User: The target is the CUB domain-containing protein from Branchiostoma floridae.

Target sequence: MATNGTITSGDHGWRNYSSDSLCSWTIEAPSGMAVSLTFLTFDLADDGDCLSDYVAVYDGSSQSSVLLGRFCEGNPGVVNSTGNLMHVTFVSNSSLEAAGFRATFRC

Starting nanobody, numbered sequentially along the chain: EVQLVESGGGLVQAGGSLGLSCSASGLTPSISRMGWYRQAPGKQREFVARISRSGRIKYADTVKGRFTISRDNAKNTVYLQMNSLKPEDTAVYYCSSRTYRLEEYWGQGTLVTVSS

The predicted pose of the binder on its target:
């Protein structure tokens, strides 16, 4: 149970993210604290419909939780959970690729 | 809740031009995509154009080269400039928006009539 950390779309300095990726993270803060996720960089290959490449952030432990946002373009900035759990998914389905994303979380 | 208000519809002669606008209010910072659809009598609603917050645009083939979509993010307003209008463009034009939470909102529509 960390009070801060980093999640990324892939290896730094090696390559753009791979197509056909599905990655997920569950962030758990101490009871009584919320999770604040800040996107430092965000560059996905999507046409703005968020169907091919996207990052989805949920307010809870899984994809069944309330969706906080589904992002594929621009920088989402900061996303906050209401409780101590946040779930993040990264999906890449297009044949195009980009630099990906890097985000930090803090409780 | 997002509320969408269209304006600019009316009667225009074939070959003419008309501009539509749609303003969003409510939880507007959450809006990611805005667009236009249209529905002619007896037909299914069809896509016309969309624009993302970063400016990525798509048009239906039937309007490419004649219609231009644009967006003012500060005002949360989307515009549709319609040129070289044809009687086939006669329809109710609906503004649409989608939030980052994938919630879709629709305006009540504005009628565009193109007479020959």
């Amino acid at each position: 149970m960390a009070t801060n950390g980093t999640i990324t779309s892939g290896d730094h300095g090696w390559r753009n993210y791979s197509s056909d990726s599905l990655c997920s993270w569950t962030i758990e803060a101490p009871s009584g604290m919320a999770v604040s996720l800040t996107f430092l960089t965000f560059d996905l290959a999507d046409d703005g419909d968020c169907l091919s490449d996207y990052v989805a952030v949920y307010d809870g432990s899984s994809q069944s939780s309330v969706l906080l946002g589904r992002f594929c373009e621009g920088n989402p900035g900061v996303v906050n959970s209401t409780g101590n759990l946040m779930h993040v998914t990264f999906v890449s389905n297009s044949s195009l690729e980009a630099a990906g994303f890097r985000a930090t979380f803090r409780c | 809740e997002v509320q969408l208000v269209e304006s600019g519809g009316g009667l225009v002669q074939a070959g003419g031009s008309l501009g539509l606008s749609c303003s969003a209010s409510g939880l507007t910072p959450s809006i990611s995509r805005m667009g236009w659809y249209r529905q002619a009598p007896g037909k299914q609603r069809e896509f016309v154009a969309r624009i993302s917050r970063s400016g990525r645009i798509k048009y239906a083939d039937t309007v490419k080269g004649r219609f231009t979509i644009s967006r003012d993010n500060a005002k949360n307003t989307v515009y549709l400039q319609m040129n070289s209008l044809k009687p086939e463009d006669t329809a109710v034009y609906y503004c649409s928006s989608r939030t980052y939470r994938l919630e879709e909102y629709w305006g009540q529509g504005t009628l565009v009539t193109v007479s020959s």

Advisor: All structures and binding effects here are computed rather than measured, and may be mistaken.

User: Does the first replacement, arginine 56 to lysine in CDR2, give the target a stronger partner?

Advisor: Yes, a stronger one is predicted, and it becomes the incumbent. Arg56 hydrogen-bonds to the backbone of the target's Asp46 and rests against Asp47. Lys56 keeps that bond, settles against Asp46 and Gly48, and adds a salt bridge to Asp46. Its compact charged tip may fit this acidic loop better.

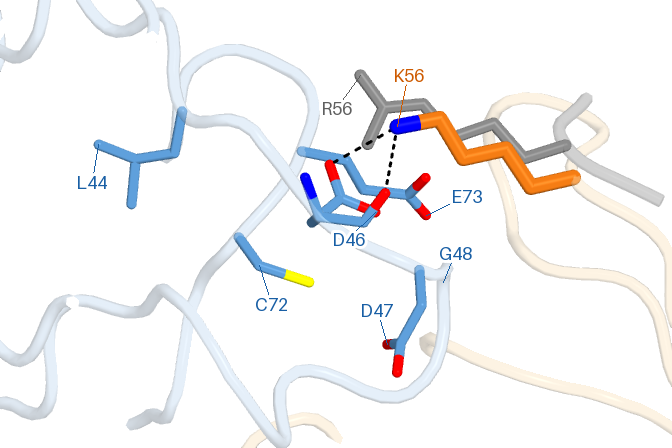
Arginine 56 to lysine near the target's Asp46, Asp47 and Gly48, with the old side chain gray, the new one orange and target residues blue. Dashes in these pictures mark polar contacts in a single prediction; the text goes by what most predictions agree on, which may be fewer bonds.

User: Is lysine 56 to leucine, with leucine 102 to proline, harmful or helpful?

Advisor: Very harmful, by prediction, and the variant cannot be placed reliably. Leucine cannot supply Lys56's salt bridge. In CDR3, Leu102 lies against the target's Leu67 and Arg70, and proline could distort that loop. Either change might be responsible.

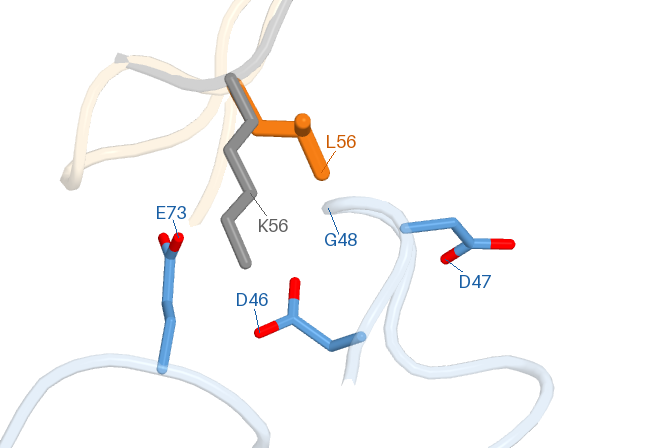
Lysine 56 to leucine, overlaid on the earlier pose near the target's Asp46 and Gly48.

User: In which direction does serine 52 to lysine, with tyrosine 100 to phenylalanine, push binding?

Advisor: Sharply downward in the prediction, with no dependable pose. Ser52 in CDR2 hydrogen-bonds to the target's Glu73, where lysine may be too long despite its favorable charge. Tyr100 in CDR3 pairs backbones with the target's Arg70 and leans on Phe71. This round cannot separate the two effects.

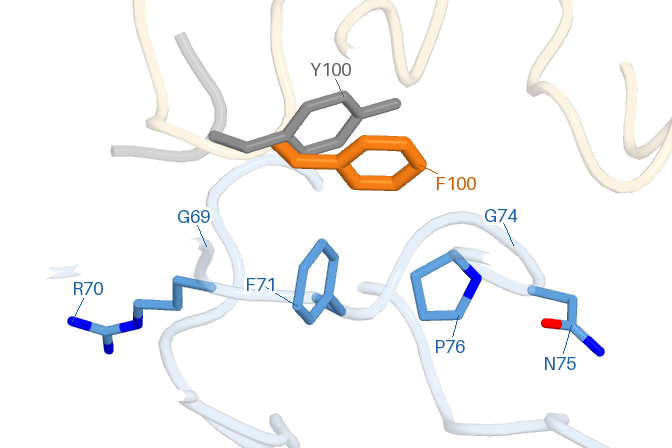
Tyrosine 100 to phenylalanine near the target's Arg70 and Phe71.

User: Which way does affinity move with arginine 53 to serine and leucine 102 to tyrosine?

Advisor: Far downward, as modelled, and the binding geometry is uncertain. Arg53 in CDR2 bonds to the target's Glu73 through its backbone, which serine could also do, but a positive charge near an acidic surface is lost. Tyrosine brings bulk and a hydroxyl beside the target's Leu67 and Arg70. The cause remains open.

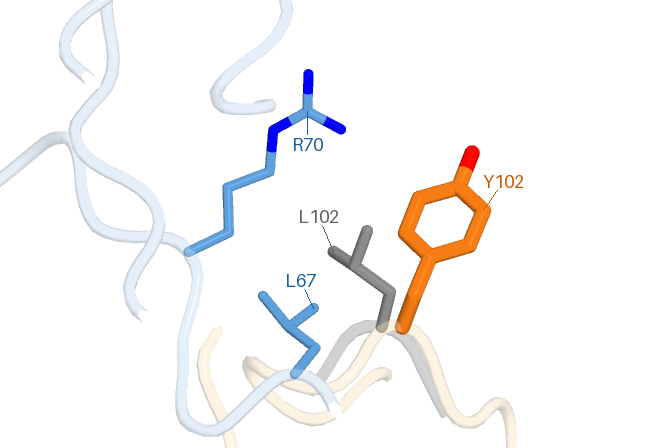
Leucine 102 to tyrosine, overlaid on the earlier pose beside the target's Leu67 and Arg70.

User: I'm worried arginine 33 to tyrosine, with arginine 98 to histidine, might wreck binding. Should I be?

Advisor: Yes, binding is predicted to worsen greatly, and no credible pose emerges. Both arginines hold the target's Asp49: Arg33 in CDR1 by a salt bridge, Arg98 in CDR3 by a hydrogen bond to its backbone. Two largely neutral rings probably serve that acid poorly.

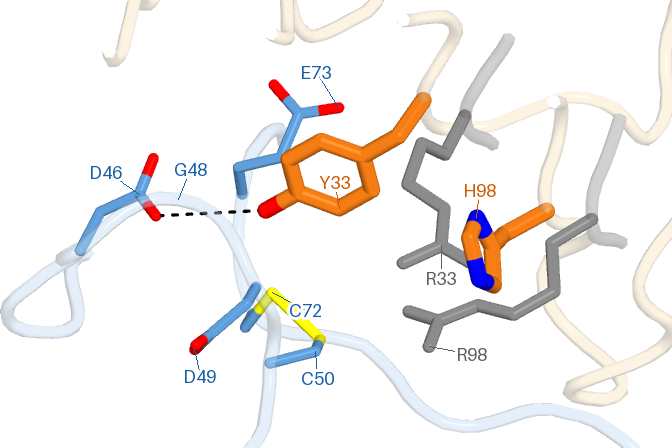
Arginine 33 to tyrosine and arginine 98 to histidine around the target's Gly48 and Asp49.

User: Would lysine 56 to leucine, with arginine 101 to valine, make a stronger partner than the incumbent?

Advisor: No, a much weaker one is expected, with no trustworthy placement. Arg101 in CDR3 only grazes the target's Leu67 and Leu68, so suspicion falls on losing Lys56's bonds to Asp46. Both variants with Leu56 fare badly, though neither isolates it.

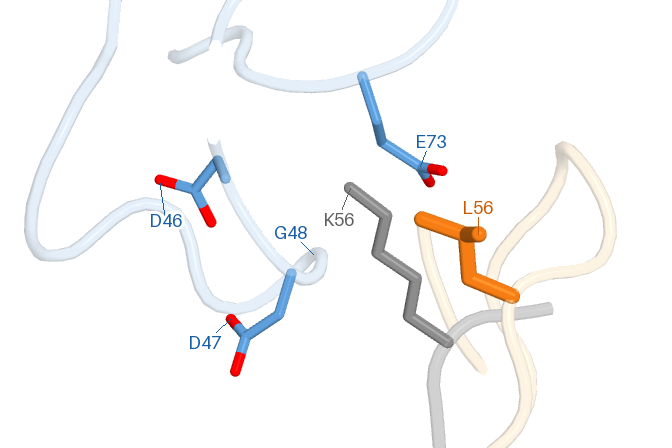
Lysine 56 to leucine near the target's Asp46, Asp47 and Gly48.

User: Does serine 32 to tyrosine, with lysine 56 to glutamine, harm or help the complex?

Advisor: It does great harm in the model. Ser32 in CDR1 hardly reaches the target's Glu73, whereas Tyr32 rests against both Glu73 and Cys50. The binder's Arg33 also gains a bond to the target's Gly48 backbone. But Gln56 merely brushes Asp46, losing the salt bridge and hydrogen bond. This suggests position 56 needs charge as well as polarity, although the tyrosine could contribute to the loss.

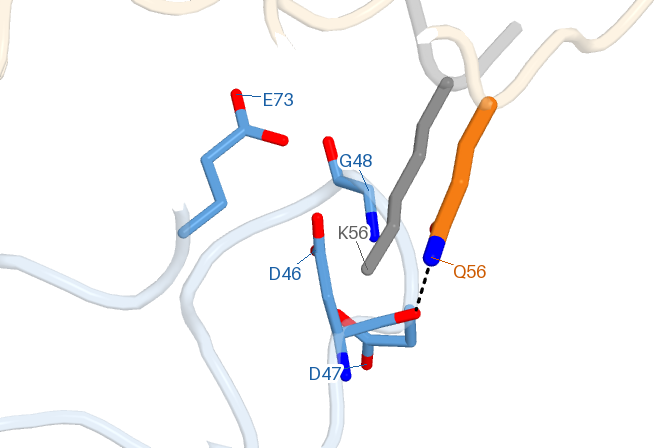
Lysine 56 to glutamine near the target's Asp46 and Gly48.

User: Where does arginine 33 to histidine, with arginine 50 to tyrosine, push binding?

Advisor: Steeply downward, computationally, leaving the pose unresolved. Both arginines form salt bridges with the target's Asp49, and Arg50 in CDR2 also bonds to the Asp47 backbone and touches Gly48. Removing both charges plausibly leaves this loop without an anchor.

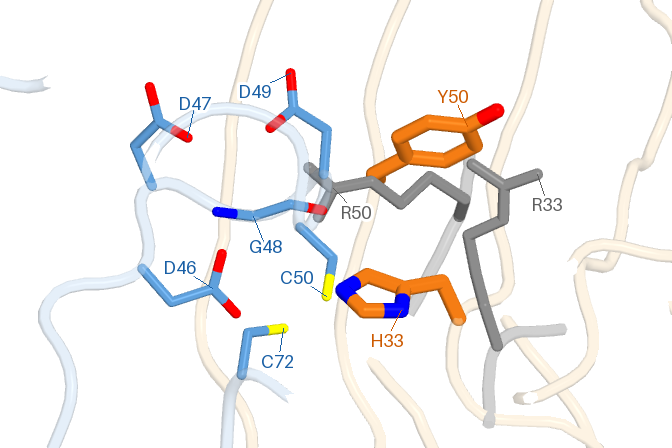
Arginine 33 to histidine and arginine 50 to tyrosine near the target's Asp47, Gly48 and Asp49.

User: Which direction does affinity take with leucine 102 to isoleucine?

Advisor: Downward, the prediction says. Leu102 touches the target's Leu67 and Arg70, while Ile102 reaches only Arg70. The binder's Arg50 gains a salt bridge to Asp47, but its Ser54 and Lys56 lose packing. Branching closer to the backbone may cover this patch less well.

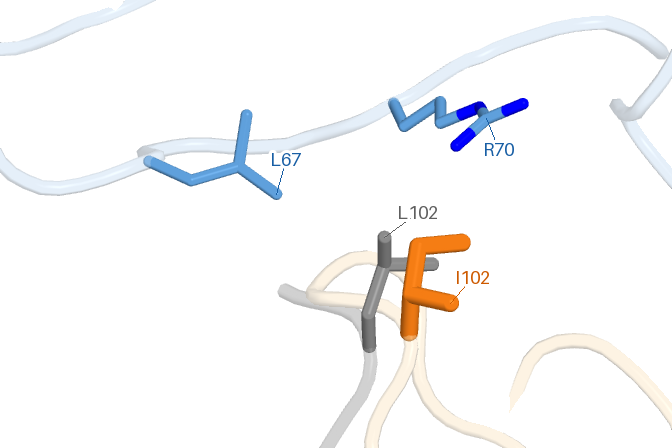
Leucine 102 to isoleucine beside the target's Leu67 and Arg70.

User: Should I worry about tyrosine 100 to phenylalanine on its own?

Advisor: Yes, binding is predicted to worsen, though less than when Lys52 accompanies it. Phe100 keeps the backbone bond to the target's Arg70 and the contact with Phe71. Only the binder's Lys56 loses a contact, with Gly48, so the contacts do not really explain why the hydroxyl matters.

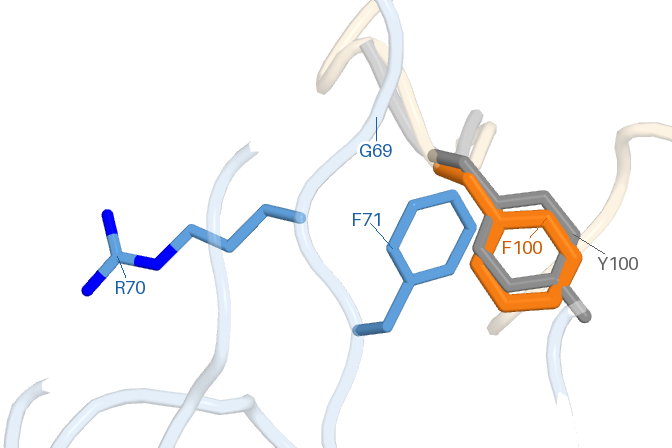
Tyrosine 100 to phenylalanine alongside the target's Gly69, Arg70 and Phe71.

User: Could you check whether arginine 33 to lysine makes a stronger partner?

Advisor: It makes a far weaker one, as computed. Lys33 touches the target's Gly48 and Asp49 and bonds to the Gly48 backbone, but the Asp49 salt bridge disappears. The binder's Lys56 also loses its bond to the Asp46 backbone, and both it and Ser54 lose packing. Charge alone seems insufficient here; arginine's reach and broad tip probably matter.

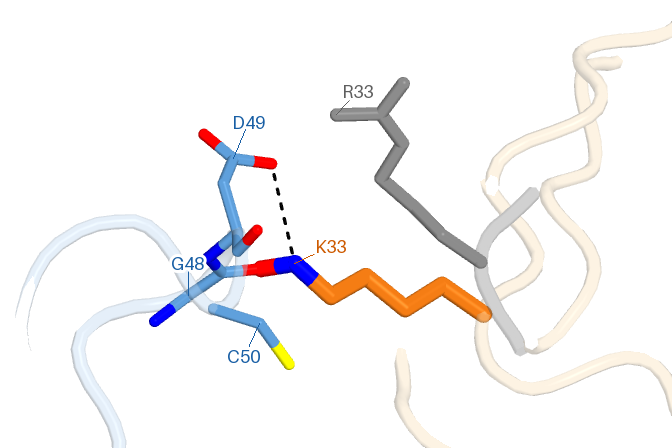
Arginine 33 to lysine near the target's Gly48, Asp49 and Cys50.

User: Is serine 52 to threonine, with serine 54 to leucine, harmful or helpful?

Advisor: Helpful, by prediction, and both enter the incumbent. Thr52 keeps the hydrogen bond to the target's Glu73 and now nestles against Gly48 and Glu73, presumably through its extra methyl. Leu54, also in CDR2, gives up serine's side-chain bond to Glu73 but retains the backbone bond and packing. The binder's Lys56 trades packing against Asp46 and Gly48 for a salt bridge to Glu73, and its Lys58 gains one to Asp47. Neither replacement can take sole credit.

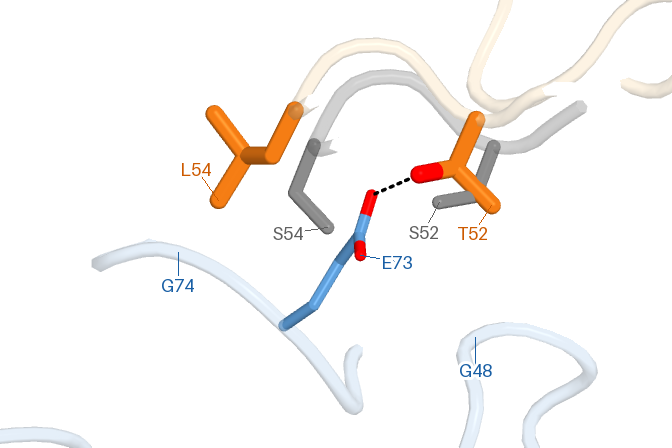
Serine 52 to threonine and serine 54 to leucine near the target's Gly48 and Glu73.

User: In which direction does arginine 98 to tryptophan, with tyrosine 100 to isoleucine, push binding?

Advisor: Strongly downward in the model, with no convincing placement. Tryptophan is unlikely to reproduce Arg98's bond to the target's Asp49 backbone, and isoleucine removes the ring that meets Phe71. Either could unseat CDR3.

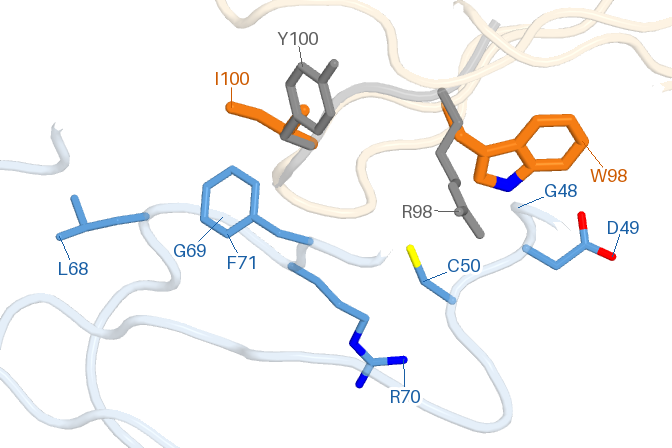
Arginine 98 to tryptophan and tyrosine 100 to isoleucine near the target's Asp49, Arg70 and Phe71.

User: How does affinity move with serine 32 to histidine and leucine 102 to phenylalanine?

Advisor: Upward, as predicted, and the incumbent takes both. His32 turns a glancing contact with the target's Glu73 into a hydrogen bond and close packing. Phe102 leaves Leu67, keeps Arg70 and reaches Cys50 and Leu51, a largely nonpolar patch that should suit its ring. The binder's Lys56 and Lys58 lose packing against Asp47. Both replacements may contribute.

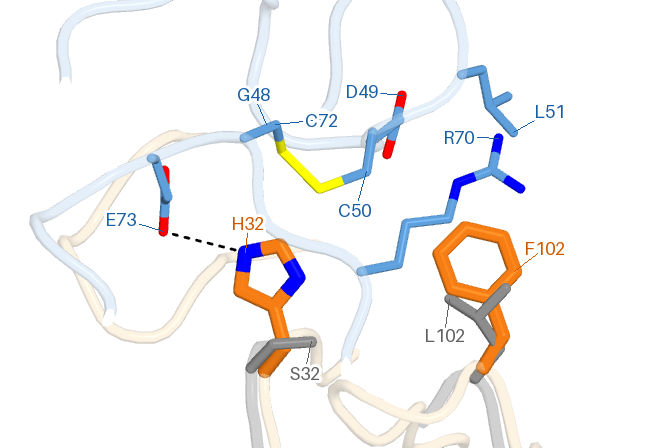
Serine 32 to histidine and leucine 102 to phenylalanine near the target's Cys50, Leu51, Arg70 and Glu73.

User: I'm worried about threonine 52 to phenylalanine, with phenylalanine 102 to leucine. Should I be?

Advisor: Yes, a large loss is predicted. Phe52 touches the target's Gly48 and Asp49 but cannot hydrogen-bond to Glu73. Leu102 returns to Leu67 and Arg70, abandoning Cys50 and Leu51. The binder's His32, Arg53 and Lys58 gain hydrogen bonds, but Arg50 loses its bonds to Asp47 and Lys56 its salt bridge to Glu73. Since earlier incumbents accommodate Leu102, crowding at position 52 is a plausible, unproven cause.

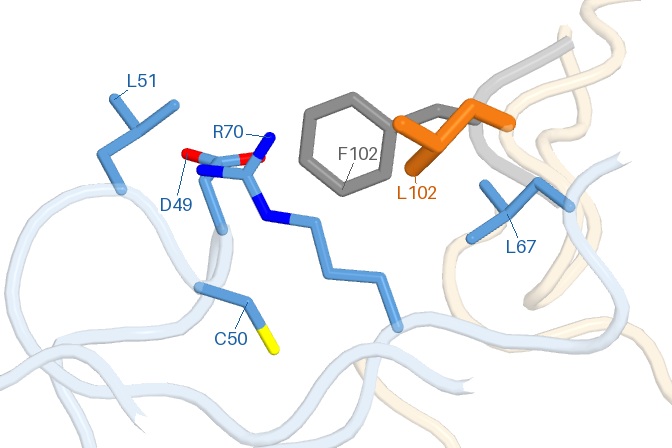
Phenylalanine 102 to leucine near the target's Cys50, Leu51, Leu67 and Arg70.

User: Does phenylalanine 102 to histidine give the target a stronger partner than the incumbent?

Advisor: No, a much weaker one is predicted. His102 retains only the target's Arg70, losing Cys50 and Leu51, and a new contact between the binder's Arg98 and Asp49 does not compensate. A smaller, polar ring apparently suits this patch poorly.

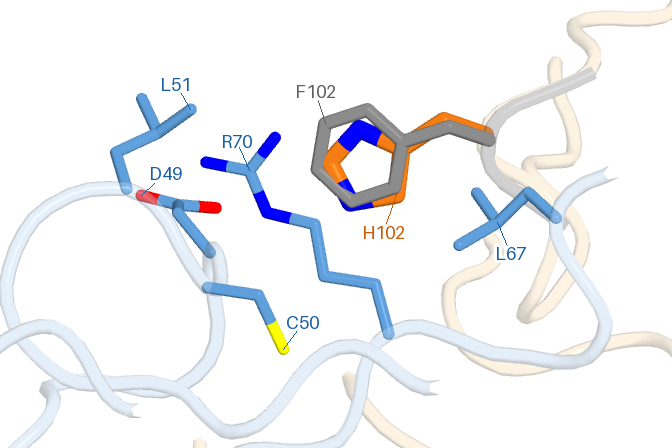
Phenylalanine 102 to histidine near the target's Cys50, Leu51 and Arg70.

User: Which design comes out best?

Advisor: The incumbent with His32, Thr52, Leu54, Lys56 and Phe102. It is predicted to bind far better than the start, with moderate confidence in its interface.

Final sequence: EVQLVESGGGLVQAGGSLGLSCSASGLTPSIHRMGWYRQAPGKQREFVARITRLGKIKYADTVKGRFTISRDNAKNTVYLQMNSLKPEDTAVYYCSSRTYRFEEYWGQGTLVTVSS

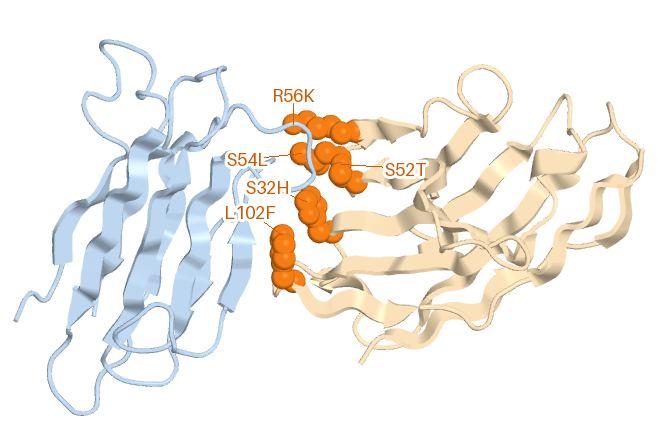
The whole final complex, with the target pale blue, the binder pale orange and side chains that differ from the start as orange spheres.

User: What does this target want from a binder?

Advisor: The predictions favor positive side chains facing its acidic Asp46, Asp47 and Asp49: Arg50, Lys56, Lys58 and Arg98 on the binder. They also favor arginine over lysine at 33, although Arg33 is not among the final modelled contacts. The target's Glu73 is best served by Lys56's charge, hydrogen bonds from His32 and a small Thr52, and the backbone of Leu54. In CDR3, the predictions prefer Tyr100 against the target's Arg70 and Phe71, and a nonpolar Phe102 across Cys50, Leu51 and Arg70.

Single replacements argue against lysine at 33, phenylalanine at 100, and isoleucine or histidine at 102. Paired replacements, less conclusively, warn against bulk at 52 and against removing the charge at 33, 50, 56 or 98.